# Fitting a minibinder to a DUF4304 protein

A site that mixes exposed backbone with hydrophobic side chains poses a double problem. Its amides and carbonyls need new partners when a binder displaces their water, while the greasy surfaces beside them need close, nonpolar cover. The target here, a DUF4304 domain-containing protein from Promicromonosporaceae, offers such a mixture across a strand edge, several loops and a helix.

Target sequence: MVTAQERFRVVVRERVAPALRSMGMRGSGQTFTLPSETCWAQLGIQRSAFSDREQILFTANLSVVNRVVWARSVAERPNLGAKPTPNTFSMSPERFQERIGRTAGGGDYWWRLSADGHDEDATCDHFLTTIEAYGVPALKREVRSRS

Starting binder, a 94-residue minibinder: MIKREPTYDYDDPDEEVPEEVLKNARKIFEALAEILNKENLDNYPLEVQIKKDSYLATFADEEKMRLITVTVPLSLDPEIVVALILHDIYKFIQ

A model of the two together, with the target as the first chain:
Amino acid sequence: MVTAQERFRVVVRERVAPALRSMGMRGSGQTFTLPSETCWAQLGIQRSAFSDREQILFTANLSVVNRVVWARSVAERPNLGAKPTPNTFSMSPERFQERIGRTAGGGDYWWRLSADGHDEDATCDHFLTTIEAYGVPALKREVRSRS
Amino acid sequence: MIKREPTYDYDDPDEEVPEEVLKNARKIFEALAEILNKENLDNYPLEVQIKKDSYLATFADEEKMRLITVTVPLSLDPEIVVALILHDIYKFIQ
Repeated sequence: MVTAQERFRVVVRERVAPALRSMGMRGSGQTFTLPSETCWAQLGIQRSAFSDREQILFTANLSVVNRVVWARSVAERPNLGAKPTPNTFSMSPERFQERIGRTAGGGDYWWRLSADGHDEDATCDHFLTTIEAYGVPALKREVRSRS
Repeated sequence: MIKREPTYDYDDPDEEVPEEVLKNARKIFEALAEILNKENLDNYPLEVQIKKDSYLATFADEEKMRLITVTVPLSLDPEIVVALILHDIYKFIQ
């Protein structure tokens, strides 16, 4: 019996991550970076705590921050780490952070992946189409703005 | 963005959160949200994240562009976690 968590693991590794890489991103796991010499431009896949064995709820968080700005922040607060974390909410006017649903013109949107996989194709297609149509362009726009 | 559902911050899709921890995170978030709504503080963004050994609660004042982050061990009972997070939130907004 395949749990929703087991299906999510396979989907991310074999379907979502390859697609994100084909969009020009780099990474493994749930954090991906759009390469930039001037900024950290990142997409994080995040799971909801309302997930269970029957379904995983997940979304994407976008983050862009200038590399020099981030290094300065780390110097002031070393616990931040050398690399920003796109899935942790922060409040900084120098950092762009946004849930992908808001970027796509809606509200806080969560995708659902069921254990039995009946929704896998539609869910992955919509998630990846949303990232390609709205997410990657937003990252590029914010890199230009913050370079 | 008045309310954010509880999440977990595991980068490795192979890592799972124990079911009891997920249930406790839901209880903590729902209790905090209910209390803050009764106090007319539901316009402040609230996030609860599950980390490997702690809950991370973030409460933000968008008008003043500041936030507080409260870290509490996963080992504590949900009621104690709620009380500890609320204590720090109330100090933050005063």

All structures and binding effects described here are inferred by computation, and none has been measured. Each step edits the parent, meaning the best design up to that point.

## The first strand and the neighbouring sheet

The first step, Y8N/D11T/E16T/L22A, ranks far lower than the starting design, which remains the parent. Originally, binder Y8 pairs its backbone with target R47 and lies along R47, S48 and A49. Binder D11 hydrogen-bonds to target Q30 and T31, while E16 and L22 rest against target Q5 and A49, respectively. The edited binder cannot be placed reliably, so there are no new contacts to compare. Trimming several supports at once may be too much, but no single edit can be blamed.

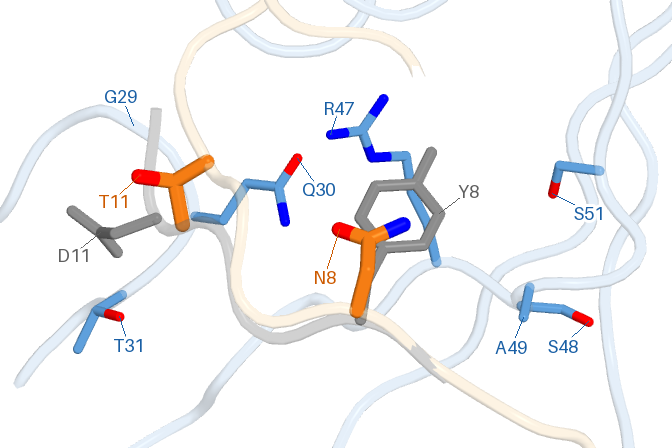
Y8N and D11T near target Q30, T31 and R47 to A49, with old side chains gray, new ones orange and target residues blue. These views use one predicted model apiece and draw its polar contacts as dashes; some don't hold up in repeat predictions, and the text doesn't count them.

E47Q, in the binder's second strand, is predicted to bind better and becomes the parent. The glutamate only grazes the target, whereas the glutamine hydrogen-bonds to the backbone of target N87 and F89 and leans on F89. An amide can donate hydrogen bonds, which a charged carboxylate cannot, and it costs less to desolvate. That probably explains the gain, although contacts also shift around binder E5 and D11.

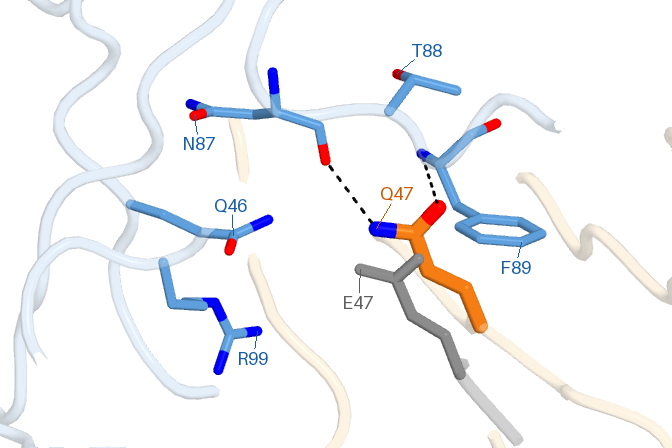
E47Q with target Q46, N87, T88, F89 and R99.

Two positions along, Q49S comes out behind in the prediction and is dropped. Binder Q49 hydrogen-bonds to target T88 and the backbone of N87, but serine keeps no lasting contact. Binder Q47 also loses its bond to the target F89 backbone. Serine is polar too, so what seems to be missing is reach.

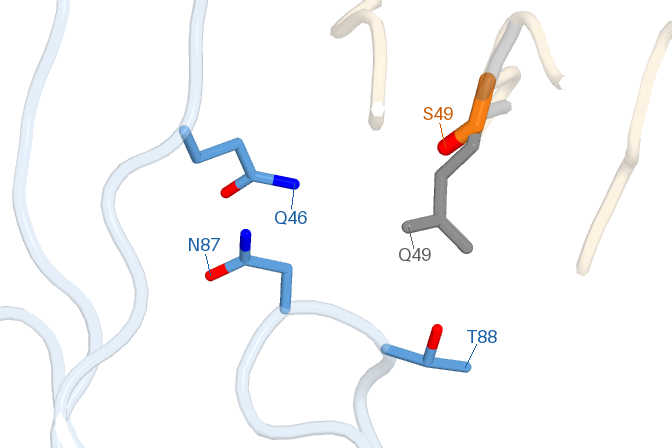
Q49S beside target Q46, N87 and T88.

Y8I ranks higher and is carried forward. Like the tyrosine, the isoleucine pairs through its backbone with target R47 and covers R47 to A49, so the aromatic ring is dispensable. Binder D11 regains backbone bonds to target Q30, while binder D9 loses a bond to target N87. The local contacts do not explain the improvement, but a β-branched residue favors extended backbone and may steady the strand.

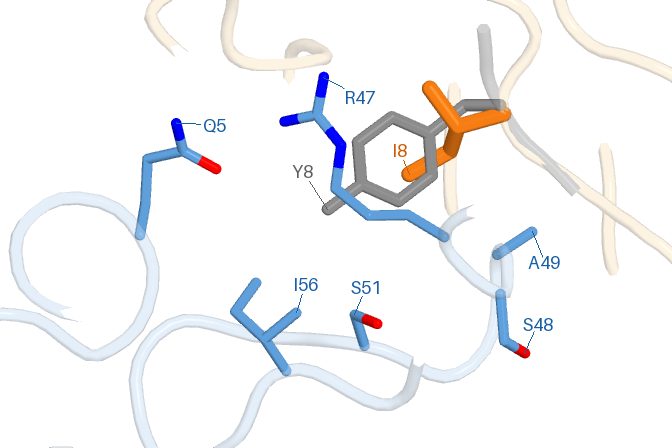
Y8I against target R47, S48 and A49, with Q5, S51 and I56 nearby.

E15D leaves the ranking about where it was and is not kept. This binder loop residue bonds to target R47 through its backbone, which aspartate supplies just as glutamate does.

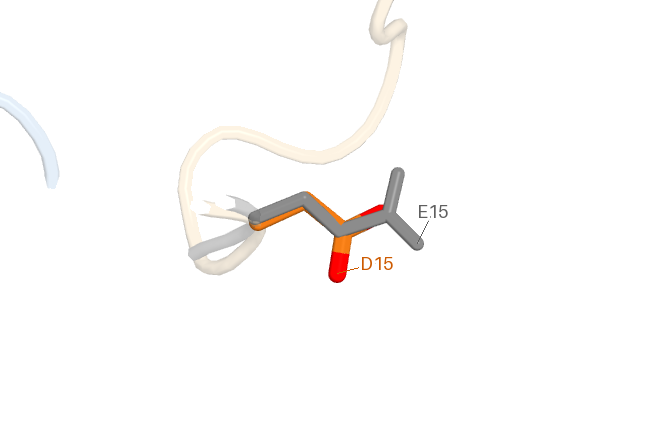
E15D, with no target residue close enough to be drawn.

## The strand edge and the methionine loop

P6L/Y10L/R66K/L67Q comes out ahead in the prediction, and all four edits enter the parent. Binder L6 preserves the proline's backbone bond to target A49 and its contact with A49 and F50. L10 makes a backbone bond to target Q30, which the tyrosine only brushed, although binder D11 gives up its bonds to the backbone there. K66, like the arginine, hardly meets target M91.

At binder position 67, leucine simply lay against target S90 and M91. Glutamine stays against S90 and hydrogen-bonds to the backbone of F89 and M91. This echoes E47Q, with an amide satisfying exposed loop backbone, but the credit belongs to the four edits together.

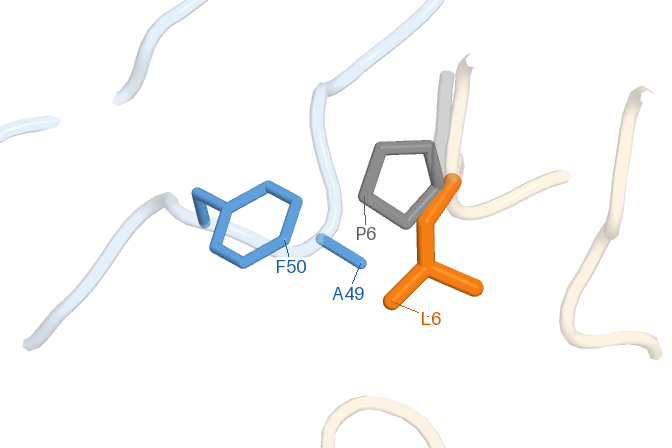
P6L next to target A49 and F50.

T7S/D9P is predicted to bind far worse, so the parent stands. Binder S7 keeps the threonine's hydrogen bond to target Q46, and P9 forfeits only a glancing contact with target N87 and T88. More telling, binder L6 loses its backbone bond to target A49. Serine has less strand preference than threonine, and proline restricts the backbone just where the strand ends. Either could disturb the pairing.

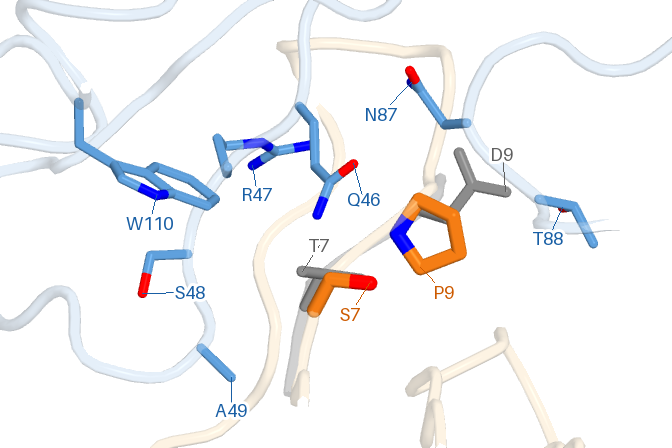
T7S and D9P alongside target Q46 to A49, N87, T88 and W110.

With E62L the prediction is essentially unchanged, and the edit is left out. Both side chains at this binder loop position touch target M91. Leucine might look the more natural partner for methionine, but the aliphatic stem of glutamate apparently serves as well.

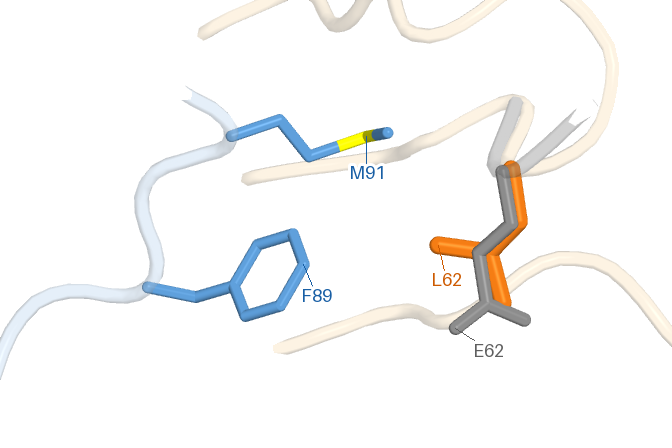
E62L near target F89 and M91.

## Hydrophobic surfaces on either side of the strand

P13I/T58V ranks higher and becomes the new parent. Binder P13 lay against target G29. Isoleucine keeps that contact and the backbone bond to target Q5, and extends to F8, Q30 and I45. In the binder's third strand, V58 settles against target F89, which threonine scarcely reached, and binder M1 now meets target M91. Both edits put branched hydrocarbon against nonpolar surface, a plausible source of the gain, though their shares cannot be separated.

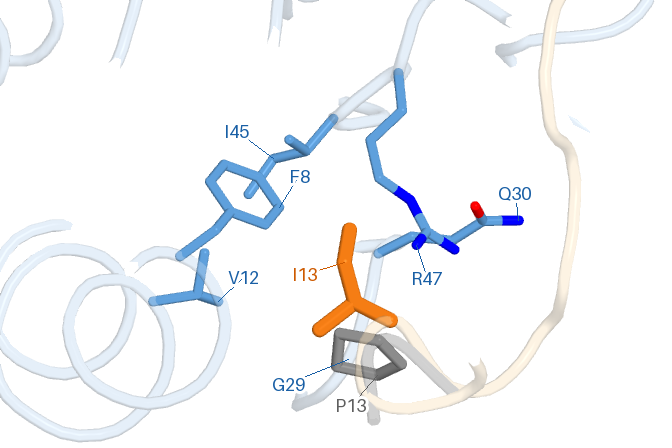
P13I among target F8, V12, G29, Q30, I45 and R47.

M1I/T7N/E16N/A60F comes out behind in the prediction and is discarded. Binder F60 adds target F89 to the alanine's contact with M91, but I1 loses the methionine's contact with F89. Binder N7 no longer hydrogen-bonds to target Q46, while N16 still touches target Q5. Binder Q47 also loses its bonds to the target N87 and F89 backbone. The new ring may crowd that loop, though the missing bond at position 7 could matter too.

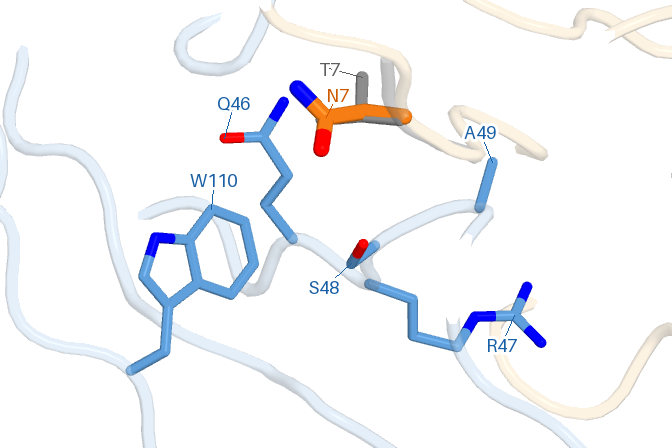
T7N with target Q46 to A49 and W110.

## The rim of the interface

E30F, in the binder's first helix, ranks about level with the parent and is not adopted. Phenylalanine lies against target F50, which glutamate only skims. Binder residues such as L6 already cover that ring, so more cover may add little.

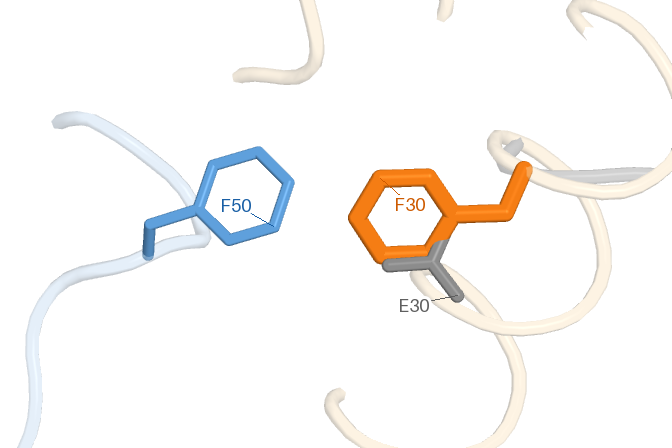
E30F beside target F50.

D11E makes no appreciable difference to the prediction, and aspartate stays. The parent's D11 is only loosely in touch with target G29 and Q30, whereas E11 pairs its backbone with Q30 and hydrogen-bonds to T31. Binder Q67 meanwhile loses its packing against target M91. The new bonds may do little more than replace bonds to water.

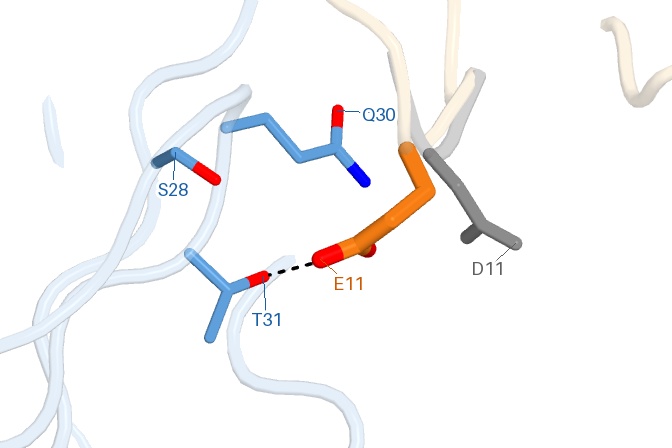
D11E near target S28, Q30 and T31.

M65K is predicted to bind about as well as the parent and is set aside. Methionine, in the binder's fourth strand, rests on target M91 and P93, while lysine retains just a faint contact with M91. That packing seems to contribute little.

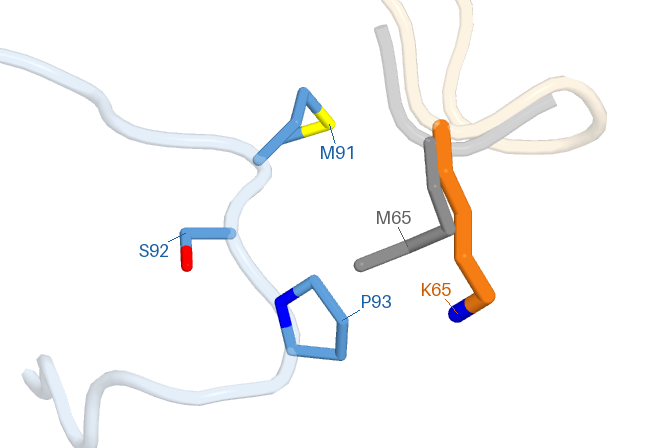
M65K next to target M91, S92 and P93.

I13F/L22K/E30R/E62V comes out roughly even, leaving the parent in place. Binder F13 spreads onto target R9, V12 and R47 but leaves I45. K22 trades the leucine's contact with target A49 for a hydrogen bond to the S51 backbone. R30 remains marginal to target F50, and V62 still touches target M91. Elsewhere, binder E15 loses its bond to target R47, and binder I2 leaves target R99 and D108. Gains and losses may cancel.

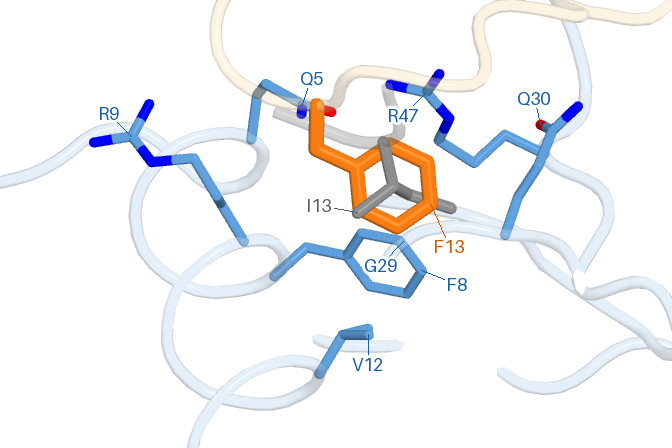
I13F among target Q5, F8, R9, V12, G29, Q30 and R47.

T71I also ranks much like the parent and is not retained. Neither residue at this position in the binder's fourth strand makes a persistent target contact, and a new contact between binder I2 and target F89 brings no evident benefit.

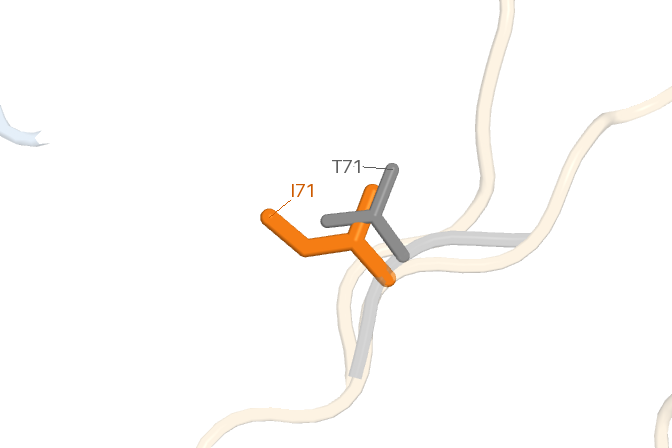
T71I, with no target residue near enough to appear.

Combining E30F/E62L produces no clear change in predicted binding, as with each edit alone, and the pair is not kept. Binder F30 again adds contact with target F50, and L62 replaces glutamate against target M91, but binder M1 and A60 lose touch with that methionine.

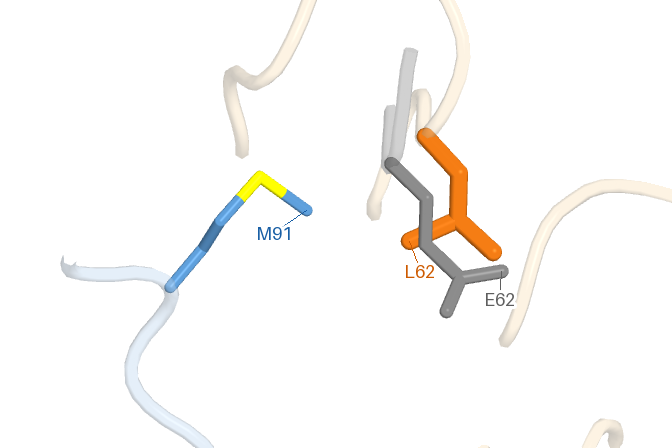
E62L beside target M91.

## What the target asks of a binder

The best design overall is the one made by P13I/T58V, and it carries P6L/Y8I/Y10L/P13I/E47Q/T58V/R66K/L67Q. It ranks far higher than the start, with a confidently modelled interface.

Final binder: MIKRELTIDLDDIDEEVPEEVLKNARKIFEALAEILNKENLDNYPLQVQIKKDSYLAVFADEEKMKQITVTVPLSLDPEIVVALILHDIYKFIQ

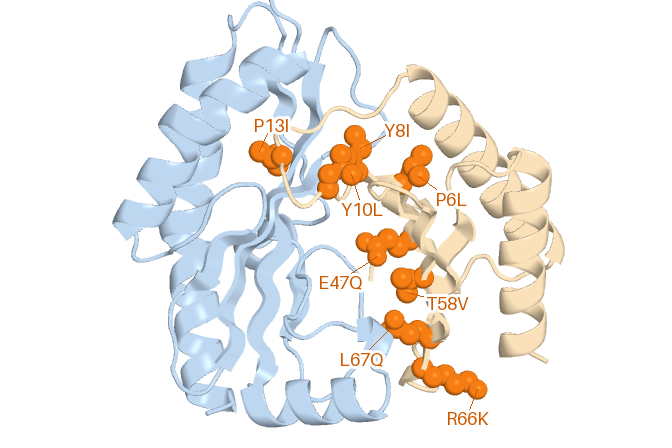
The final complex, with the target pale blue, the binder pale orange and side chains that differ from the start as orange spheres.

The predictions favor a binder strand whose positions 6 and 8 pair with the backbone of target A49 and R47. Isoleucine suits position 8, and the threonine at 7 holds target Q46. Along the target loop from N87 to M91, they favor long, neutral side chains that can hydrogen-bond to backbone. Glutamine is individually supported at binder positions 47 and 49, and at 67 as part of a group. Branched hydrophobic residues appear to suit binder position 13, against target F8 and I45, and position 58, against target F89, on the evidence of a joint edit.

The predictions argue against a carboxylate at binder position 47, a short side chain at 49, and combinations that weaken the strand pairing or displace Q47. Extra hydrophobic bulk at binder positions 30, 62 and 71 earns no predicted benefit.